Mutating a nanobody against a Listeria grayi ABM domain-containing protein

The target is the ABM domain-containing protein from Listeria grayi: MDAVFGLLTNFHTKPEDQEKLAEILLRAAEALEDYQTCLQYQVILNANDREVVSVLEVWTDKGHHEASLENPATVEAINEARSLILSVERQKEFDFIGGKGI

The starting nanobody, numbered sequentially along its chain, is: QVQLVESGGGSVQAGGSLRLSCAASGNISRAAVLGWFRQGPGKEREGVASIYKSDGKTYYTDSVKGRFTISQDNAKNTIYLQMNSLKPEDTAMYFCAGARAGWVPLTDPDDVDYWGRGTQVTVSS

Predicted starting complex, target first:
Amino acid sequence: MDAVFGLLTNFHTKPEDQEKLAEILLRAAEALEDYQTCLQYQVILNANDREVVSVLEVWTDKGHHEASLENPATVEAINEARSLILSVERQKEFDFIGGKGI
Amino acid sequence: QVQLVESGGGSVQAGGSLRLSCAASGNISRAAVLGWFRQGPGKEREGVASIYKSDGKTYYTDSVKGRFTISQDNAKNTIYLQMNSLKPEDTAMYFCAGARAGWVPLTDPDDVDYWGRGTQVTVSS
């Protein structure tokens, strides 16, 4: 069974900054459009928690995810986002072993 | 992986100065933010200072502001911590630390991806 690399990251913000952070992260997702090794990059708002924005990422392997952090567009998104982020909950890395939509 | 090696620790009297260095090697492009933590006797490890590789912006914990300065030399893949006006309460093991993404300053040990082995700083009265 060949697994692919998954990562869920939870960013905490002030409620008034949730949408701003989501917009920055959506631009980071657009910058990955040509990365065939990025299988998913989904920006998620929690309807019941205005203080959280989440990102679900699925990559062909961990190495490609780590290399993407050097991408200038990704670096700029991080630089822009830093003022909005109060904390980051590092979620477990996981193996995505199958399902619908991959 | 990123390897971090600290140097420059030692003993100094209160009011004195020390400069710590941390040389990074390996896949250093994988460390977007570098910084320093410290752990005093019987205390938890705490963030001291961090610097973002891409734009050089810095963070300091309140107890060291105005006394400590973090800097970087990207050509040598090295960061420094200049520690002035040292106090006995600055006595600690100082750790170089790094993270792959620079979403937040290095304040929480759980956000750190790479640790050095540490260098001891002892400040006597």

All structures and binding changes here come from computer predictions for each mutant, and none is measured.

The first parent, meaning the best design so far, is the starting nanobody. Its Asp55, in CDR2, forms a salt bridge with the target's Arg82. Is tryptophan in place of Asp55 a predicted improvement?

Result: No, it is a large step backward, and the mutant cannot be placed reliably on the target. The likely cost is the negative charge that pairs with the arginine. The parent stays.

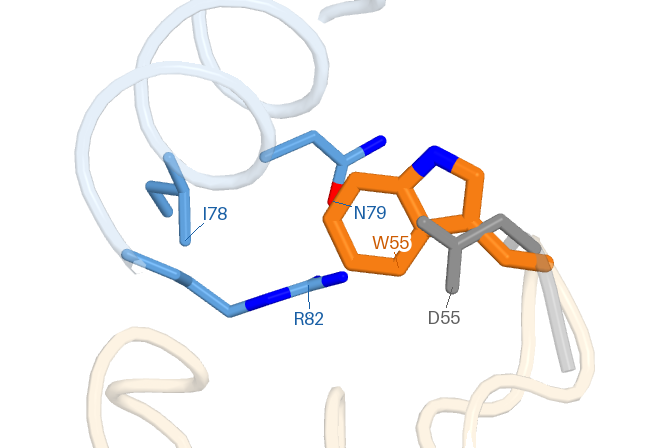
Tryptophan (new, orange) in place of Asp55 (old, gray) near the target's Ile78, Asn79 and Arg82 (blue), with the mutant laid onto the parent's pose. The close-ups each come from a single predicted structure, whose polar contacts are dashed; a bond that most other predictions lack is treated as absent in the text.

The binder's Arg30, in CDR1, forms salt bridges with the target's Glu66 and Glu70. Would histidine in place of Arg30 improve predicted binding?

Result: No, it is a lateral change, and the parent stays. Histidine rests against Glu70 and hydrogen-bonds to it, while the binder's Val104 loses touch with the target's Ile85. The new contacts may make up for the salt bridges.

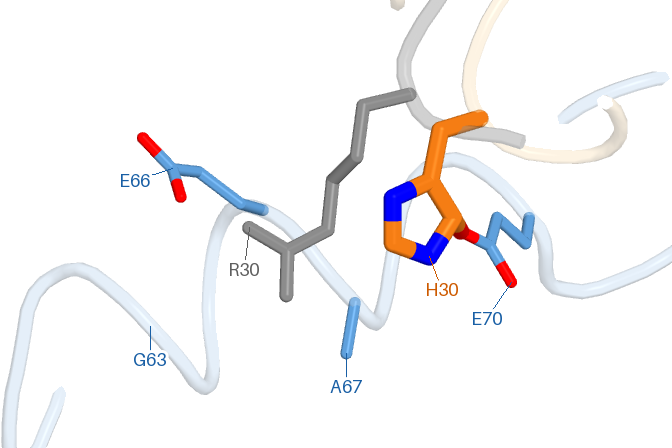
Histidine in place of Arg30, beside the target's Glu66 and Glu70.

The binder's Trp103, in CDR3, sits among the target's Phe11, Leu25, Ile78, Ala81 and Ile85. How does tyrosine in place of Trp103 fare in the prediction?

Result: It fares worse, with no dependable pose, and is dropped. A smaller ring bearing a polar hydroxyl probably suits this hydrophobic pocket less well.

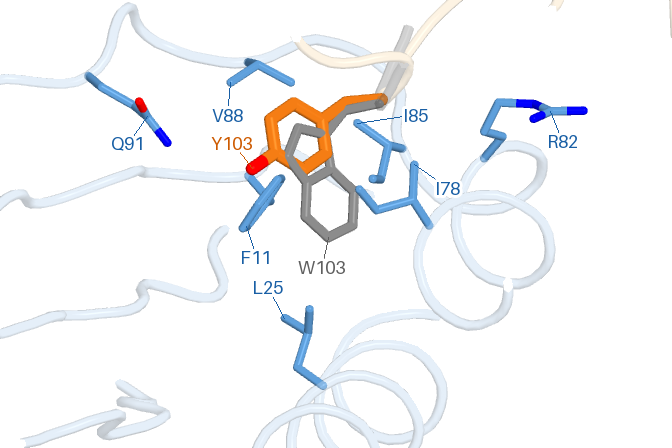
Tyrosine in place of Trp103, with the target's Phe11, Leu25, Ile78 and Ile85.

The binder's Tyr52, in CDR2, lies against the target's Arg82. With phenylalanine in place of Tyr52, would the binder be expected to hold on more firmly?

Result: Yes, more firmly, and this mutant becomes the parent. The ring still meets Arg82, and the backbone of the binder's Gly102 gains a hydrogen bond to that arginine. Removing the hydroxyl may let these groups settle together more closely.

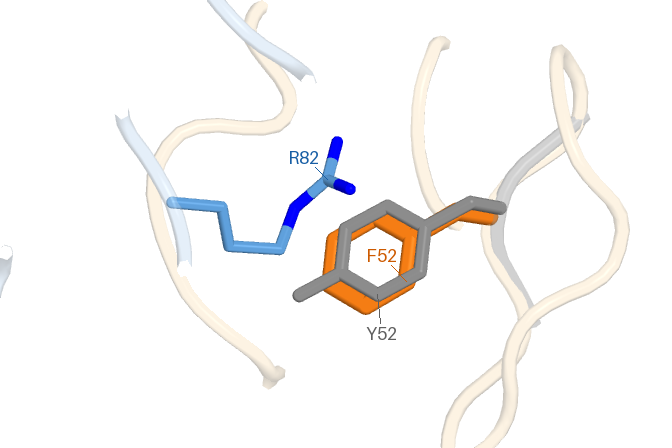
Phenylalanine in place of Tyr52, beside the target's Arg82.

The binder's Gly102, in CDR3, touches the target through that backbone bond to Arg82. Does isoleucine in place of Gly102 tend to improve or spoil predicted binding?

Result: It tends to spoil it badly, leaving the pose uncertain, and the parent stays. A branched side chain may crowd the site or forbid a backbone shape that glycine adopts easily.

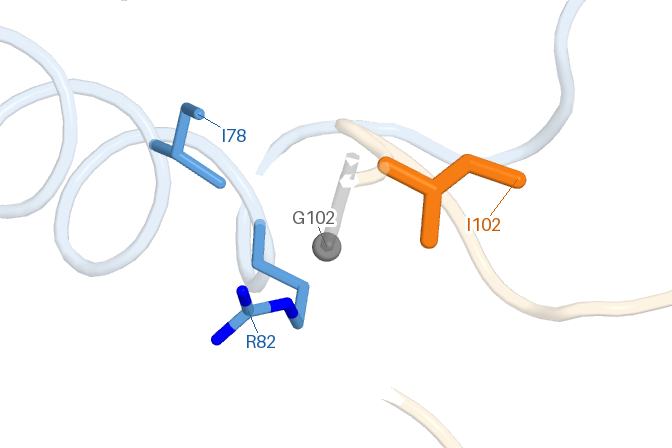
Isoleucine in place of Gly102, near the target's Ile78 and Arg82.

In this parent, Trp103 contacts the target's Val88 as well as Phe11, Leu25, Ile78, Ala81 and Ile85. Is phenylalanine in place of Trp103 a predicted improvement?

Result: No, it is a step backward, and tryptophan stays. Phenylalanine keeps the other contacts but misses Leu25 and Ala81. Since it has no hydroxyl, the shortcoming it shares with tyrosine is probably size.

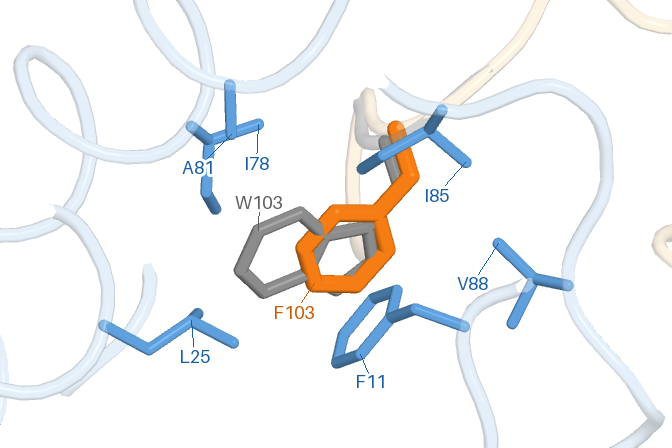
Phenylalanine in place of Trp103, among the target's Phe11, Leu25, Ile78, Ala81, Ile85 and Val88.

The binder's Asp55 still pairs with the target's Arg82. Would alanine in place of Asp55 improve predicted binding?

Result: No, it is a major setback with no trustworthy pose, and the parent stays. Alanine adds no bulk, so the missing salt bridge is the simplest explanation for both this mutant and the tryptophan one.

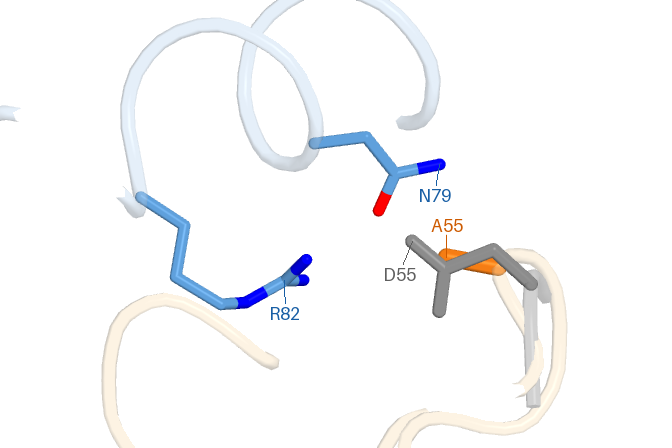
Alanine in place of Asp55, near the target's Asn79 and Arg82.

The parent's Gly102 bonds through its backbone to the target's Arg82. How does serine in place of Gly102 fare in the prediction?

Result: It fares much worse, cannot be positioned with confidence, and is dropped. A small polar side chain does as poorly as a hydrophobic one, suggesting that the loop needs glycine's flexibility or its lack of a side chain.

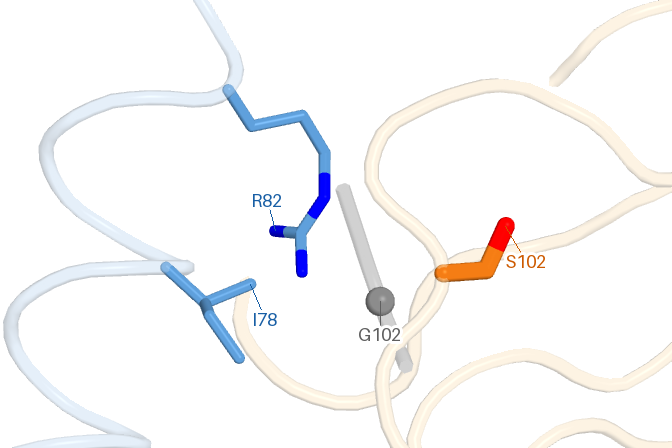
Serine in place of Gly102, near the target's Ile78 and Arg82.

The binder's Phe52 leans on the target's Arg82. With isoleucine in place of Phe52, would the binder be expected to hold on more firmly?

Result: No, far less firmly, and no convincing pose emerges. Phenylalanine stays. It and tyrosine both offer the arginine a flat aromatic face, which probably matters more than hydrophobicity alone.

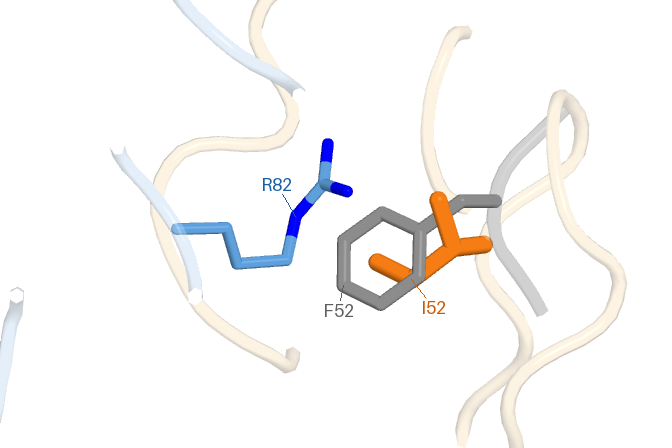
Isoleucine in place of Phe52, beside the target's Arg82.

The salt bridge from the binder's Asp55 to the target's Arg82 now has Phe52 alongside it. In this setting, does tryptophan in place of Asp55 tend to improve or spoil predicted binding?

Result: It tends to spoil it severely, again without a reliable pose, and the parent stays. The change at position 52 apparently does not make the charge pair dispensable.

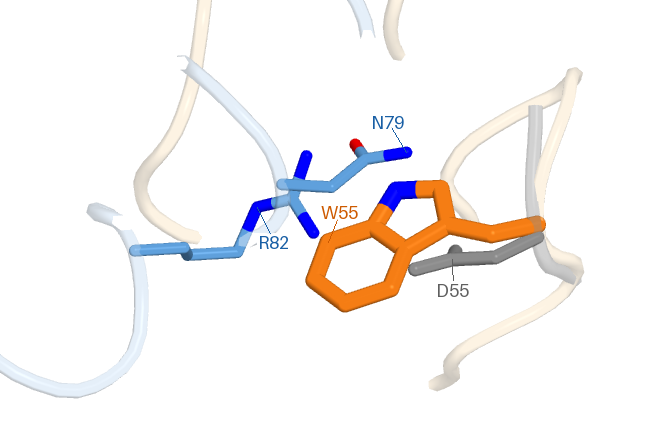
Tryptophan in place of Asp55, laid onto the parent's pose near the target's Asn79 and Arg82.

The binder's Ser54, in CDR2, hydrogen-bonds to the target's Asn79. Is asparagine in place of Ser54 a predicted improvement?

Result: No, it is a step backward, and serine stays. Asparagine loses the bond and touches the target's Val75 instead. Its longer side chain probably puts the polar groups in the wrong place for Asn79.

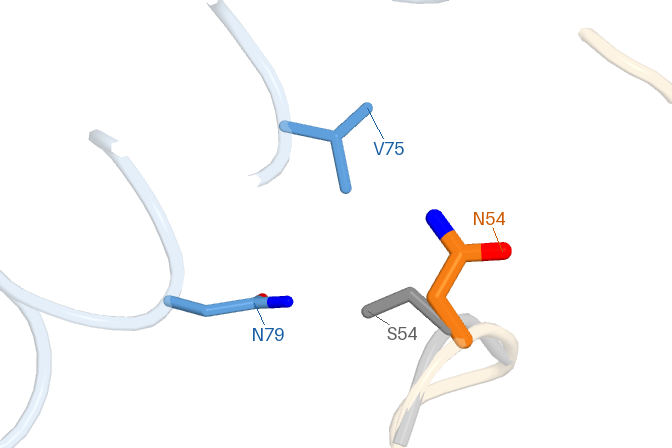
Asparagine in place of Ser54, with the target's Val75 and Asn79.

The binder's Ala31, in CDR1, has no consistent contact with the target. Would serine in place of Ala31 improve predicted binding?

Result: Yes, it is a large improvement and becomes the parent. Serine nestles against the target's Leu69 and hydrogen-bonds to its backbone. The binder's Arg30 now lies against the target's Glu70 and bonds to it through the backbone, while the binder's Ser29 gives up its hydrogen bond to Glu70. The added hydroxyl seems to anchor the loop on this helix.

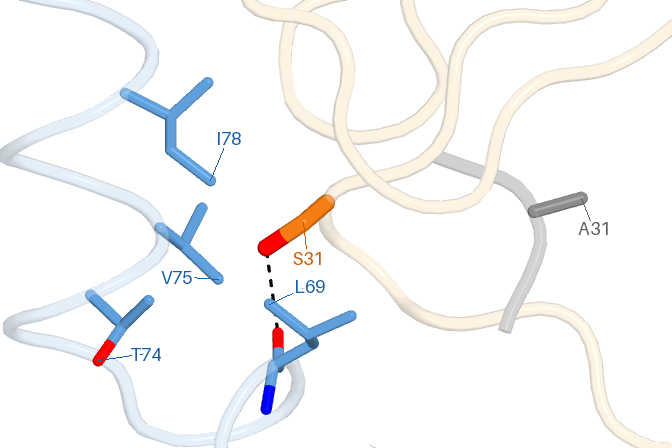
Serine in place of Ala31 near the target's Leu69, Thr74, Val75 and Ile78, with the old binder laid onto the new pose.

The binder's Asp113, in CDR3, makes no lasting contact with the target. How does proline in place of Asp113 fare in the prediction?

Result: It fares worse and is dropped. Proline only grazes the target's Arg90. The binder's Asn27 gains a hydrogen bond to the target's Glu66, and the binder's Arg100 reaches the target's Leu69, but Ser31 no longer presses against that leucine. These mixed changes do not clearly explain the decline.

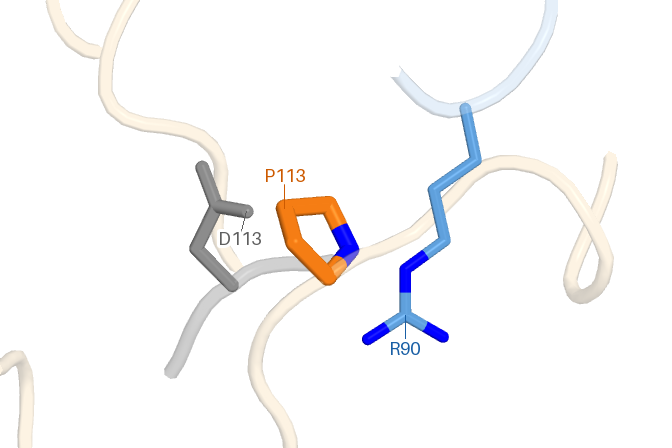
Proline in place of Asp113, near the target's Arg90.

The binder's Asp111, in CDR3, just brushes the target's Val88 and Arg90. With leucine in place of Asp111, would the binder be expected to hold on more firmly?

Result: Yes, more firmly, and this mutant becomes the parent. Leucine makes fuller contact with both residues, although the binder's Trp103 and Val104 lose touch with the target's Val88 and Ser87, respectively. A nonpolar side chain probably suits the valine and the arginine's hydrocarbon stem better than a charge does.

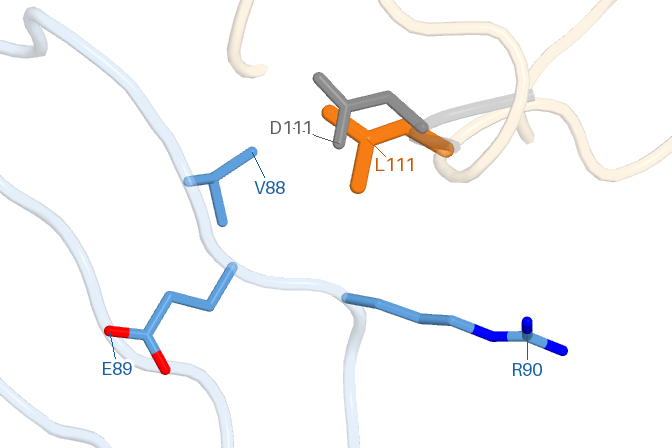
Leucine in place of Asp111, with the target's Val88, Glu89 and Arg90.

The binder's Trp103 remains among the target's Phe11, Leu25, Ile78, Ala81 and Ile85. Does glutamate in place of Trp103 tend to improve or spoil predicted binding?

Result: It tends to spoil it greatly, and the parent stays. Only the contacts with Phe11 and Ile85 survive. Glutamate likely underfills the pocket and also pays for bringing a charge into nonpolar surroundings.

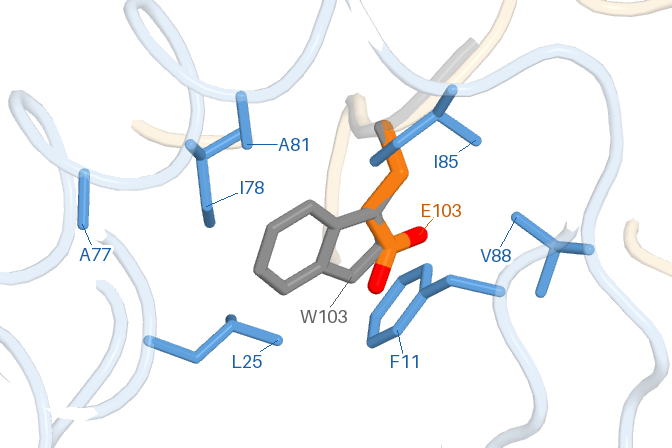
Glutamate in place of Trp103, with the target's Phe11, Leu25, Ile78, Ala81 and Ile85.

The binder's Ser31 touches the target's Leu69 and hydrogen-bonds to its backbone. Is methionine in place of Ser31 a predicted improvement?

Result: No, it is a large step backward, and serine stays. Methionine finds no stable contact, the binder's Arg30 loses its backbone bond to the target's Glu70, and the binder's Leu111 leaves the target's Val88 and Arg90. Methionine lacks the hydroxyl, as alanine does, and its bulk may also displace the binder.

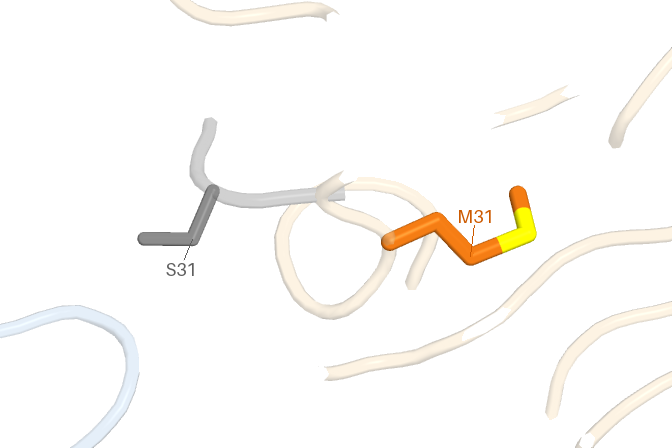
Methionine in place of Ser31, with the old binder laid onto the new pose and no target residue close enough to draw.

The binder's Ser29, in CDR1, now rests against the target's Leu69. Would lysine in place of Ser29 improve predicted binding?

Result: No, it is a lateral change, and the parent stays. Lysine keeps the Leu69 contact and also touches the target's Glu70, but forms no salt bridge. Its flexible chain seems to fit without adding much.

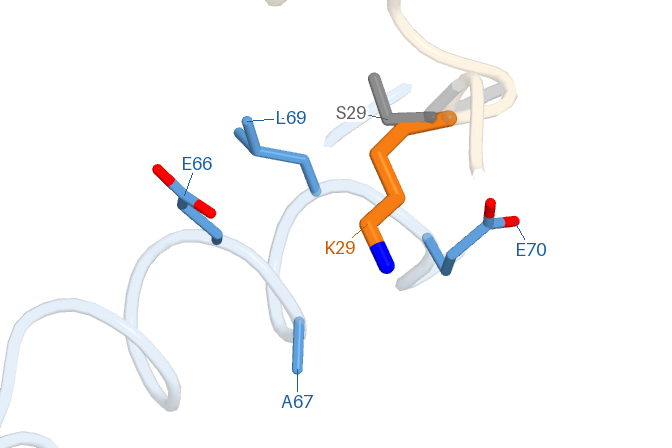
Lysine in place of Ser29, near the target's Glu66, Leu69 and Glu70.

The parent still has Ser29 against the target's Leu69. How does tyrosine in place of Ser29 fare in the prediction?

Result: It fares much worse and is dropped. Tyrosine has no persistent contact, the binder's Arg30 loses its backbone bond to the target's Glu70, and the binder's Ser31 comes away from Leu69 entirely. A rigid ring may dislodge the loop where lysine can bend aside.

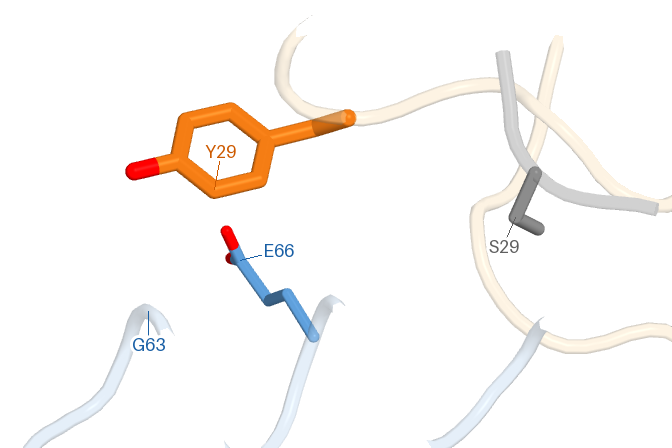
Tyrosine in place of Ser29 near the target's Gly63 and Glu66, with the old binder laid onto the new pose.

The best design overall carries serine in place of Ala31, phenylalanine in place of Tyr52 and leucine in place of Asp111. It is predicted to bind far better than the starting nanobody, with a confidently modelled interface.

Its sequence is: QVQLVESGGGSVQAGGSLRLSCAASGNISRSAVLGWFRQGPGKEREGVASIFKSDGKTYYTDSVKGRFTISQDNAKNTIYLQMNSLKPEDTAMYFCAGARAGWVPLTDPDLVDYWGRGTQVTVSS

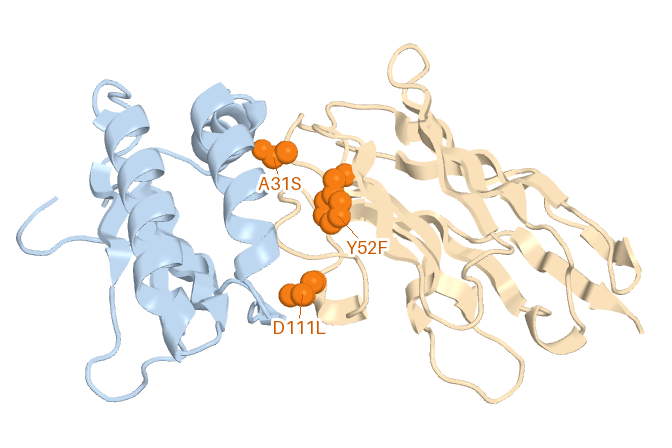
The final complex, with the target pale blue, the binder pale orange and the side chains that differ from the start as orange spheres.

The predictions favor a binder that fills the target's hydrophobic pocket with tryptophan at 103 and surrounds the target's Arg82 with aspartate at 55, phenylalanine at 52 and the backbone of glycine at 102. They favor small hydroxyl side chains at binder positions 31 and 54, for the target's Leu69 backbone and Asn79, and leucine at 111 against the target's Val88 and Arg90. The binder's Arg100, paired with the target's Glu66, and its Val104, against the target's Ile85 and Val88, also contribute contacts but are untested.

Histidine at binder position 30 and lysine at 29 appear tolerated. The predictions argue against a smaller or charged residue at 103, any side chain at 102, losing the charge at 55 or the ring at 52, longer side chains at 31 or 54, a bulky ring at 29, and proline at 113.